# Nanobody substitutions at the interface with endoribonuclease YbeY

The target is endoribonuclease YbeY from Leptolinea, or possibly one domain of it.

Target sequence: MTLSCIRHIAKSSLSTTQTDGDVSIIFTNNTEIHNLNRDFRDVDAPTDVLSFPSDEVDPDSGVRYLGDIVISVEKAATQAKIAGKPLFDEISMLIVHGCLHLAGFDHSSDEQRDEMKKLQESILANLGIKNYSWPEEI

Starting nanobody, numbered sequentially along the chain: EVQLVESGGGQVETGGSLRLSCQASGSTLSTYLYAWFRQRPGKEREFVATIFSIRDSTTYGSSVKGRFTISRDNAKSTVYLQMNSLKPEDTAVYYCYAWQEGSRSWGQGTQVTVSS

A model of the two together, with the target as the first chain:
């Protein structure tokens, strides 16, 4: 997966939600994301994606920075294999999911979960991605 | 791996200010983020502030937002926590934290005591 693809997926997610700003994405493994989940979220389990929202504006450019997304490639590879799907499709879904969290979406309730799921499906469909499972996340 | 040493803790009156420093040494170029955590008496350790190395983006815990500022000086390999408008409930041991590819590190902690 190239930087150009990552940028395109993130822009599609943010534009669909009418959200303006930059994001950064860090790819890591299960061990490291497990440590982050425990240290920052008090959840002693691995996860596929974590989002760290920010509320900053670059004073020189005026560009808003929405935050950082951390993705376990190892978890994504396992999930893609189980689902019989390309790794590219799974990572793309996790990028979309992380971007929606930085844009302020949540899945705490059944209604919020359904809304966020439908939005993810719409964004992924526009990117040409189908037959995905809902990401693991608390 | 990176080693972290905190300094700048001490005793201060309510409404006062302190600046904590965290000196990072070792392989600092691969660090994704630095953070401050604290452990108040009888409480679990809690998140205070984070700074990411790529864009120096920052995130704060709700109880300190607007009063505390995390920053860094790359030339000195130092991370700072400027603490203003201090309250007795800010009394805690403050820990520096770093996450880098393949490891995470904690400092030994520095005591901050805010008197009434």
């Amino acid at each position: 997966m190239t930087l150009s693809c990552i940028r395109h997926i993130a822009k599609s997610s943010l534009s669909t939600t009418q959200t303006d700003g930059d994001v950064s994405i860090i790819f890591t493994n299960n061990t490291e994301i497990h440590n982050l989940n425990r240290d920052f979220r008090d959840v002693d389990a691995p996860t596929d994606v974590l989002s760290f929202p920010s509320d900053e504006v670059d004073p020189d450019s005026g560009v808003r920075y929405l935050g950082d997304i951390v993705i376990s490639v190892e978890k994504a590879a396992t999930q893609a294999k189980i689902a019989g799907k390309p790794l590219f499709d799974e990572i793309s879904m996790l990028i979309v999911h992380g971007c929606l969290h930085l844009a302020g979406f949540d899945h705490s309730s059944d209604e919020q979960r359904d809304e966020m799921k439908k939005l993810q499906e719409s964004i992924l469909a526009n990117l040409g991605i189908k037959n995905y499972s809902w990401p693991e996340e608390i | 791996e990176v080693q972290l040493v905190e300094s700048g803790g001490g005793q201060v009156e309510t409404g006062g200010s302190l600046r904590l420093s965290c000196q990072a040494s070792g392989s600092t170029l691969s660090t994704y983020l630095y953070a401050w955590f604290r452990q108040r008496p009888g409480k679990e350790r809690e998140f205070v502030a984070t700074i990411f190395s790529i864009r120096d983006s920052t995130t704060y815990g709700s109880s300190v937002k607007g009063r505390f500022t995390i920053s860094r000086d790359n030339a000195k390999s130092t991370v700072y926590l400027q603490m203003n408008s201090l309250k007795p409930e800010d009394t805690a041991v403050y820990y520096c934290y770093a996450w880098q590819e393949g490891s995470r590190s904690w400092g030994q902690g520095t005591q901050v005591t805010v008197s009434s």

Every structure and outcome described here is a model's prediction, and none is a laboratory measurement.

## The CDR loops at the target's E56 and D39

Trial 1 introduces T58K in CDR2 and Q100L and R104S in CDR3, and the predicted effect is strongly negative. In the starting design, T58 hydrogen-bonds to the target's S54 and E56, and Q100 grazes the target's E32. The binder's R104 forms a hydrogen bond with the target's N35 and a salt bridge with D39. The variant cannot be placed reliably, so no new contacts explain the loss, and the starting design remains the current lead.

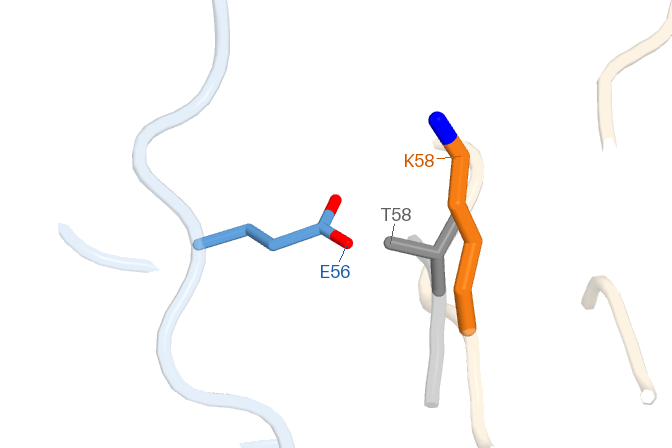
T58K near the target's E56, with the old side chain in gray, the new one in orange and target residues in blue. These views use one predicted model apiece and draw its polar contacts as dashes; a bond that most other predictions lack is treated as absent in the text.

Trial 2 combines T58K with L29S and Y32K in CDR1, and the modelled interface improves. K58 keeps the backbone hydrogen bond to the target's S54 and E56 and adds a salt bridge with E56. The binder's K32 gives up the tyrosine's contact with the target's I26 for a salt bridge with the target's E32, while position 29 makes no lasting contact in either form. Nearby, the binder's T59 settles against the target's P53, and W99 loses touch with the target's I26, T28 and V70. Pairing lysines with glutamates plausibly outweighs that loss, although neither pairing is tested alone. All three substitutions enter the current lead.

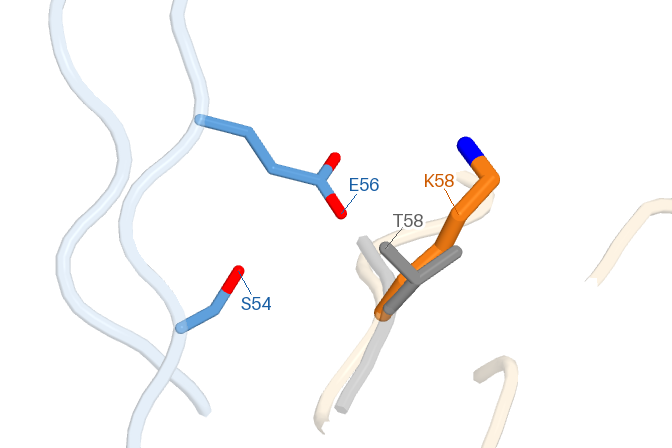
T58K beside the target's S54 and E56.

With S57L in CDR2 and R104T in CDR3, trial 3 is predicted to bind much worse. The binder's S57 lies against the target's Y65 and hydrogen-bonds to D68, which a leucine side chain cannot do. Threonine at 104 likewise cannot keep the arginine's salt bridge with the target's D39. No dependable arrangement emerges to distinguish these possibilities, and both substitutions are dropped.

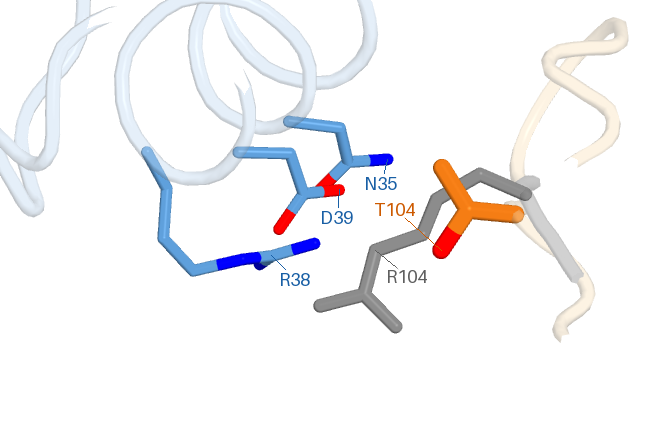
R104T near the target's N35, R38 and D39.

Trial 4 changes the same positions with S57G and R104S, and the predicted effect is positive. Both new residues only skim the target, G57 at S54, Y65 and D68, and S104 at N35, R38 and D39. The lost hydrogen bond and salt bridge are therefore dispensable in this combination. Removing the arginine may relieve repulsion from the target's R38, and glycine may let CDR2 settle more easily. Both join the current lead. Since T58K and R104S now sit in an improved design, suspicion for trial 1 falls on Q100L or on that particular combination.

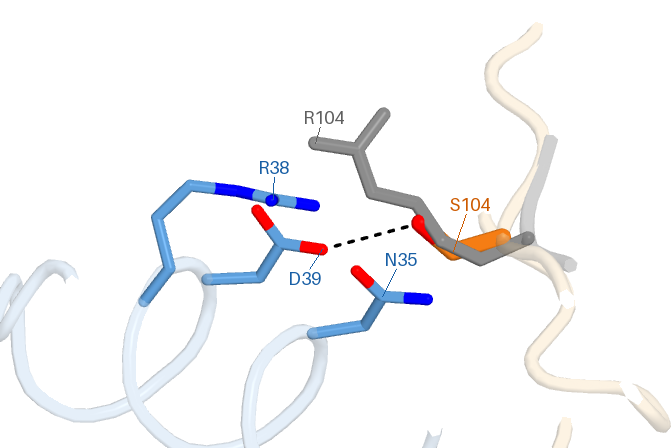
R104S beside the target's N35, R38 and D39.

In trial 5, D56G in CDR2 and S103P in CDR3 leave predicted binding essentially unchanged. Before and after, the binder's position 56 only brushes the target's E56, and position 103 the target's N35. The backbone hydrogen bond from the binder's G102 moves from the target's E32 to N35, an apparently even exchange. The current lead stays as it is.

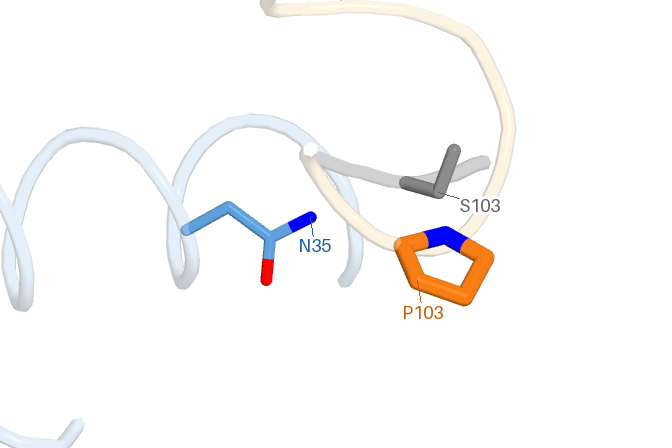
S103P next to the target's N35.

## Aromatic contacts and their polar neighbours

Trial 6 pairs R55I in CDR2 with W99D in CDR3, and the modelled interface deteriorates sharply. In the current lead, R55 forms a salt bridge with the target's D22 and rests on Y65. The binder's W99 covers the target's E32, L36 and V70 and hydrogen-bonds to the E32 backbone. The variant docks differently, with I55 against the target's L3, and D99 against P86 and F88 while bonding to the backbone of L87 and F88. Replacing a broad ring with a small acid beside a glutamate probably undermines the original site, though R55I may contribute. Neither is kept.

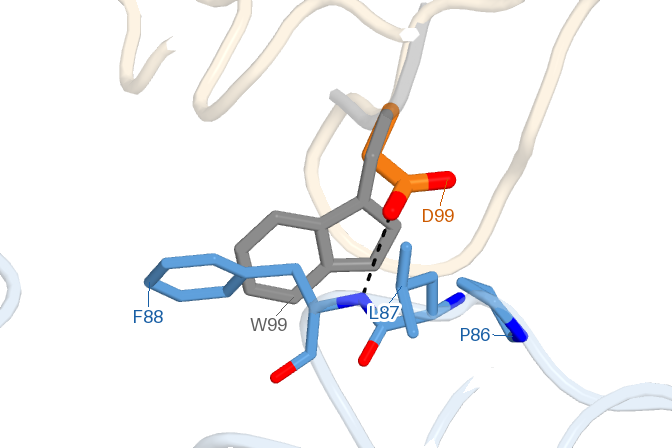
W99D near the target's P86, L87 and F88, with the old binder laid onto the new pose.

For trial 7, the CDR3 substitutions Y97W, E101D and S103T have a large negative predicted effect, and the current lead stands. The binder's Y97 lies against the target's D39 and F40 and hydrogen-bonds to D39, whereas E101 and S103 are peripheral. Tryptophan is bulkier and lacks the hydroxyl, making Y97W the likeliest cause, but the model offers no trustworthy complex to confirm this.

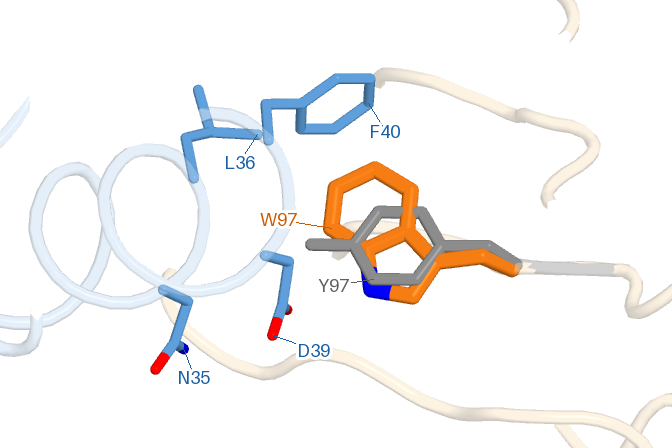
Y97W near the target's N35, L36, D39 and F40, with the variant laid onto the earlier design's pose.

Trial 8, with R55W and S104H, is predicted to bind far more weakly. Tryptophan cannot reproduce the salt bridge between the binder's R55 and the target's D22, and histidine brings a ring to where serine lightly meets the target's N35, R38 and D39. Either rigid side chain could be hard to accommodate, but the variant's placement is too uncertain to tell. Both are discarded.

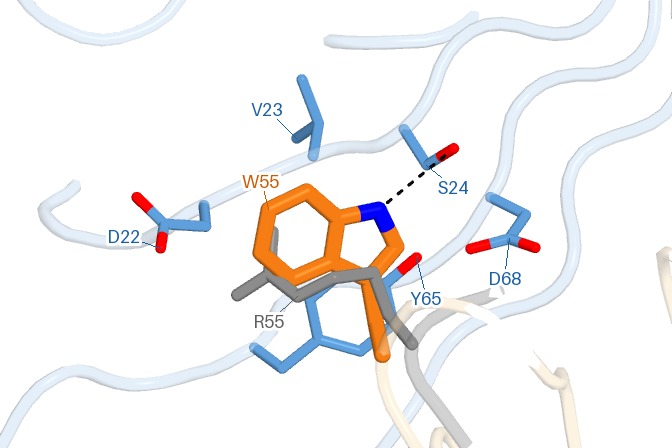
R55W near the target's D22, V23, S24, Y65 and D68.

F52R in CDR2 and E101T in CDR3 make up trial 9, in which the modelled interface deteriorates severely and no convincing pose remains. The binder's F52 normally lies across the target's I26, F52, D68 and V70, a mostly hydrophobic patch on the strands. Arginine would put a charge on that patch, presumably at a cost the nearby aspartate cannot repay. The binder's E101 has only a glancing contact with the target's E32 and seems the less likely cause. Neither substitution is retained.

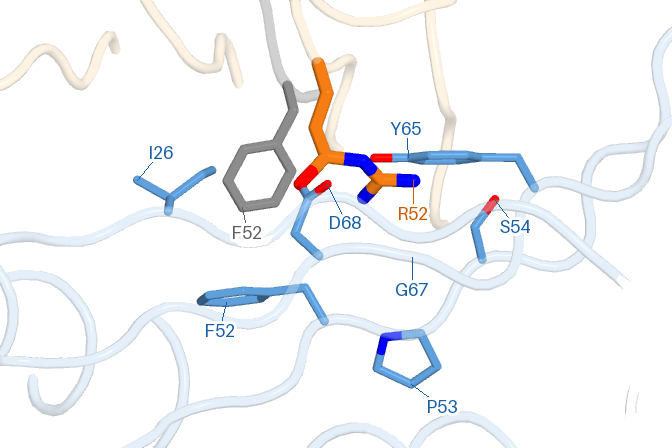
F52R near the target's I26, F52, P53, S54, Y65, G67 and D68.

Trial 10 applies G57S and S104N, and the variant is predicted to bind much worse. The binder's S57 regains its hydrogen bond to the target's D68, and N104 lies against the target's N35 and bonds to D39. Meanwhile, the binder's T59 loses its hydrogen bond to the backbone of the target's P53. The added side-chain atoms may shift CDR2, but these contacts do not readily explain so large a decline. New hydrogen bonds do not guarantee a better design, and the current lead keeps G57 and S104.

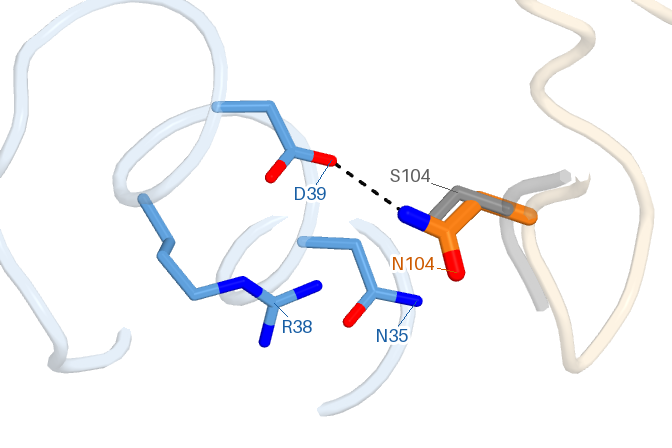
S104N beside the target's N35, R38 and D39.

In trial 11, the predicted effect of F52H and Y97R is strongly negative. Histidine offers a smaller, more polar ring to the hydrophobic patch under the binder's F52. Arginine at 97 could in principle pair with the target's D39, but it removes the aromatic surface against F40. With both rings altered and no credible complex, their shares of the loss are unknown, and both substitutions are set aside.

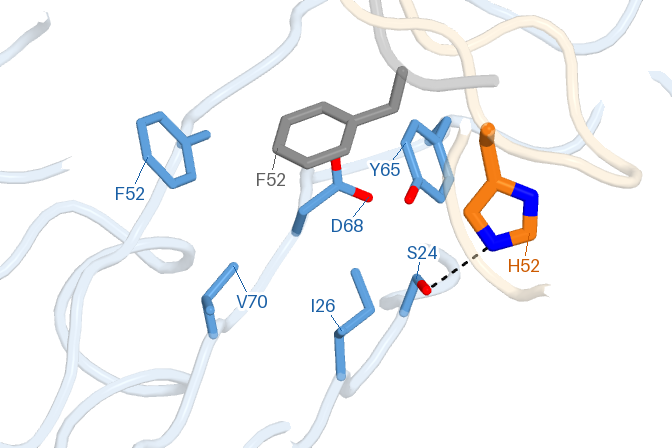
F52H near the target's S24, I26, F52, Y65, D68 and V70.

## Around the target's Y65 and the helix edge

Trial 12 introduces R55M and S104K, and the design is predicted to bind far more weakly. Methionine preserves much of the arginine's length but cannot form its salt bridge with the target's D22. Lysine at 104 returns a positive charge to the vicinity of the target's R38, as well as D39. The model finds no settled pose, so these explanations are tentative, and the current lead is unchanged.

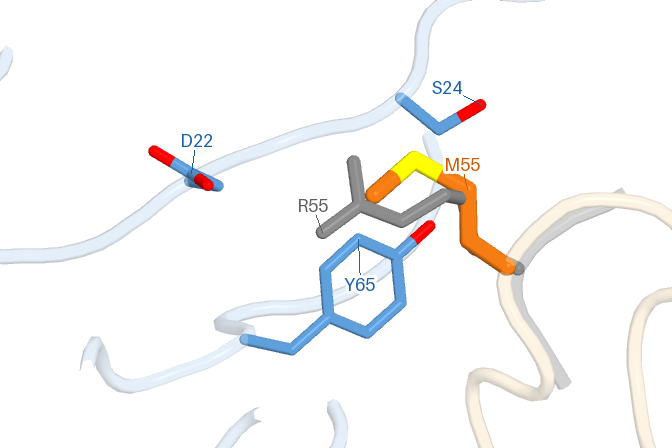
R55M near the target's D22, S24 and Y65.

With R55Y, G57K and G102Y in trial 13, the modelled interface deteriorates greatly. Besides removing the binder's R55 salt bridge, the trial replaces two glycines with large residues. G57 sits by the target's S54, Y65 and D68, and G102 bonds through its backbone to the target's E32. Crowding or altered loop shape is plausible, though no reliable structure shows either. None of the three is carried forward.

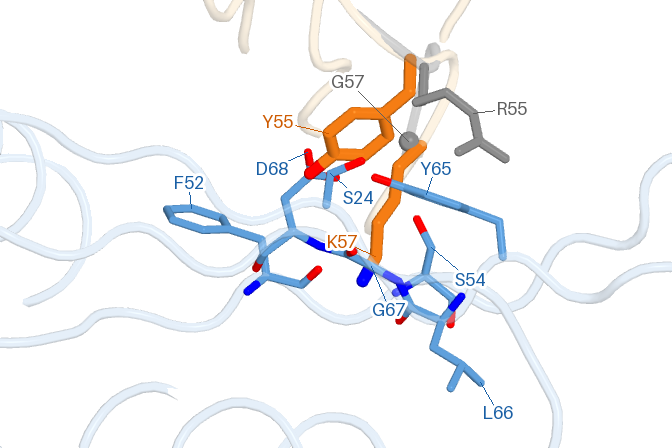
R55Y and G57K near the target's S24, F52, S54, Y65, L66, G67 and D68, with the variant laid onto the earlier design's pose.

Trial 14 combines T28V in CDR1 with R55S, and the variant is predicted to bind better. The binder's position 28 has no persistent target contact before or after. S55 gives up the salt bridge with the target's D22, but stays against Y65 and hydrogen-bonds to both Y65 and D68. A short polar side chain seems to suit this spot, although an indirect contribution from T28V is possible. Loss of the salt bridge alone is thus an unlikely explanation for the earlier declines. Both substitutions enter the current lead.

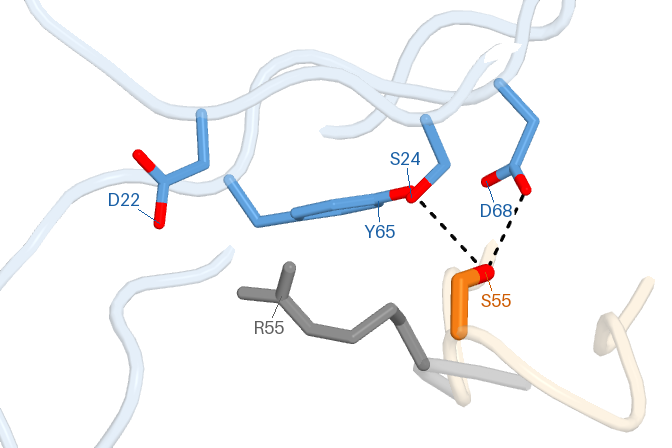
R55S near the target's D22, S24, Y65 and D68.

S55A and S104K, in trial 15, have a strongly negative predicted effect and are not adopted. Alanine removes the hydroxyl that bonds to the target's Y65 and D68. Lysine replaces a serine that, in the current lead, now hydrogen-bonds to the target's R38 and D39. The variant cannot be positioned with confidence. S104K also appears in trial 12, which casts suspicion on it without isolating it.

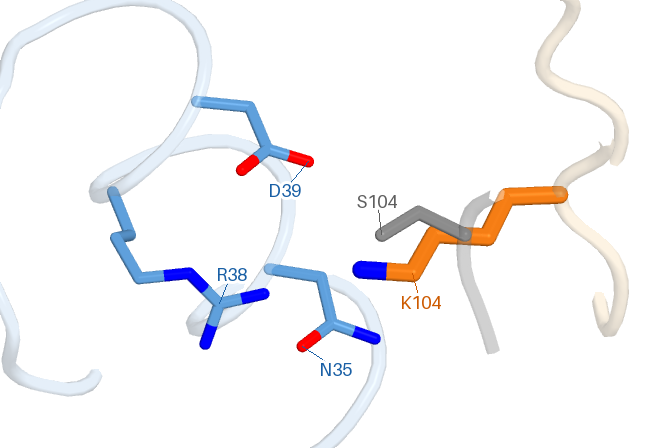
S104K near the target's N35, R38 and D39.

## The flanks of the binding surface

Trial 16 makes S53V in CDR2 and S103T in CDR3, and the design is predicted to bind more tightly. The binder's position 53 stays without a steady contact, and T103, like the serine, only grazes the target's N35. Elsewhere, the binder's W99 gains contact with the target's V70. The branched side chains may steady their loops, but the direct contacts do not explain the gain. Both pass into the current lead, and S103T now looks an unlikely cause of the decline in trial 7.

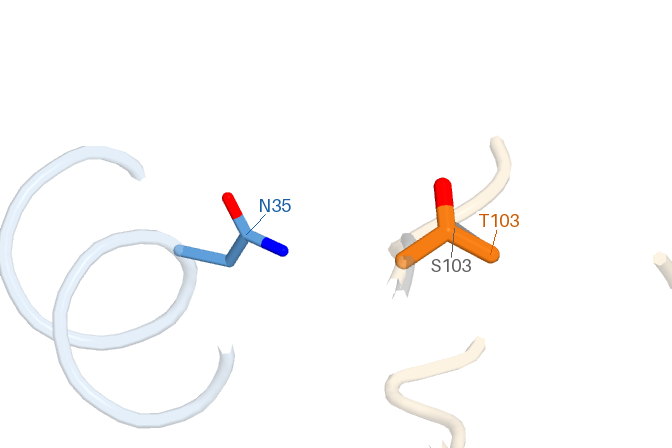
S103T next to the target's N35.

Trial 17 brings together K32I and L33D in CDR1 and K58T in CDR2, and the variant is predicted to bind much worse. Isoleucine cannot maintain the salt bridge from the binder's K32 to the target's E32, and aspartate puts a charge where L33 meets the target's F40. By this stage K58 contributes only a backbone hydrogen bond to the target's S54, which threonine also makes in the starting design. The CDR1 substitutions are therefore the likelier causes, though no dependable pose is available. All three are rejected.

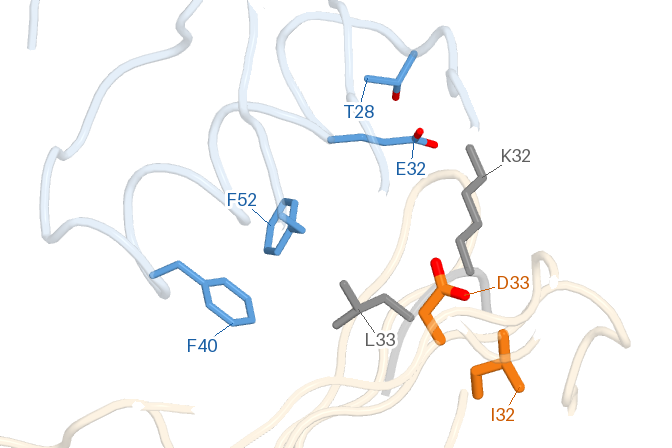
L33D and K32I near the target's T28, E32, F40 and F52, with the variant laid onto the earlier design's pose.

## What the target favors in a binder

The best design comes from trial 16 and carries T28V, L29S, Y32K, S53V, R55S, S57G, T58K, S103T and R104S. It is predicted to bind far better than the starting nanobody, with a confidently modelled interface.

Final sequence: EVQLVESGGGQVETGGSLRLSCQASGSVSSTKLYAWFRQRPGKEREFVATIFVISDGKTYGSSVKGRFTISRDNAKSTVYLQMNSLKPEDTAVYYCYAWQEGTSSWGQGTQVTVSS

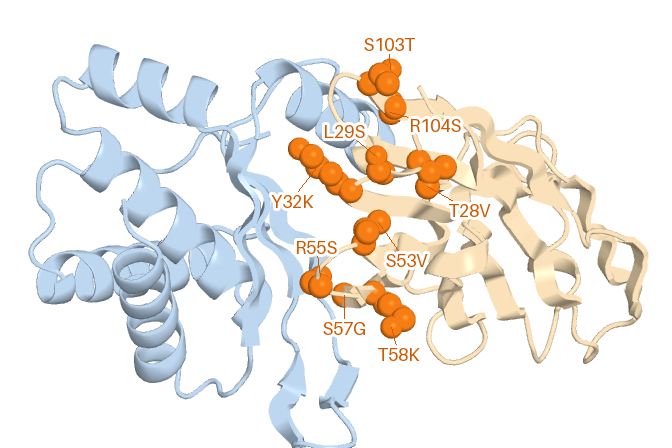
The whole final complex, with the target in pale blue, the binder in pale orange and side chains that differ from the start as orange spheres.

The predictions favor hydrophobic and aromatic side chains at the centre of the interface. The binder's L33, A35, F37, F47, T50 and Y97 surround the target's F40 on the helix, with Y97 also bonding to D39. The binder's F52 covers the strand patch at the target's I26, F52 and V70, and W99 spans the target's E32, L36 and V70. Every variant that puts a charge at binder position 33, 52, 97 or 99 fares much worse, though always alongside other substitutions.

Around this core, the predictions favor lysine at binder position 32, facing the target's E32, and small residues at the close approaches. These are serine at 55 for the target's Y65 and D68, glycine at 57 and 102, and serine at 104 for the target's D39. The binder's K58 and T59 hold the target's S54 and P53 through hydrogen bonds involving backbone atoms, and its framework K65 pairs with the target's D55.

The modelled results argue against disturbing the aromatic core, placing hydrophobic residues at binder position 55, enlarging positions 57 or 104, or trading a well-fitting small residue for the prospect of an extra polar contact.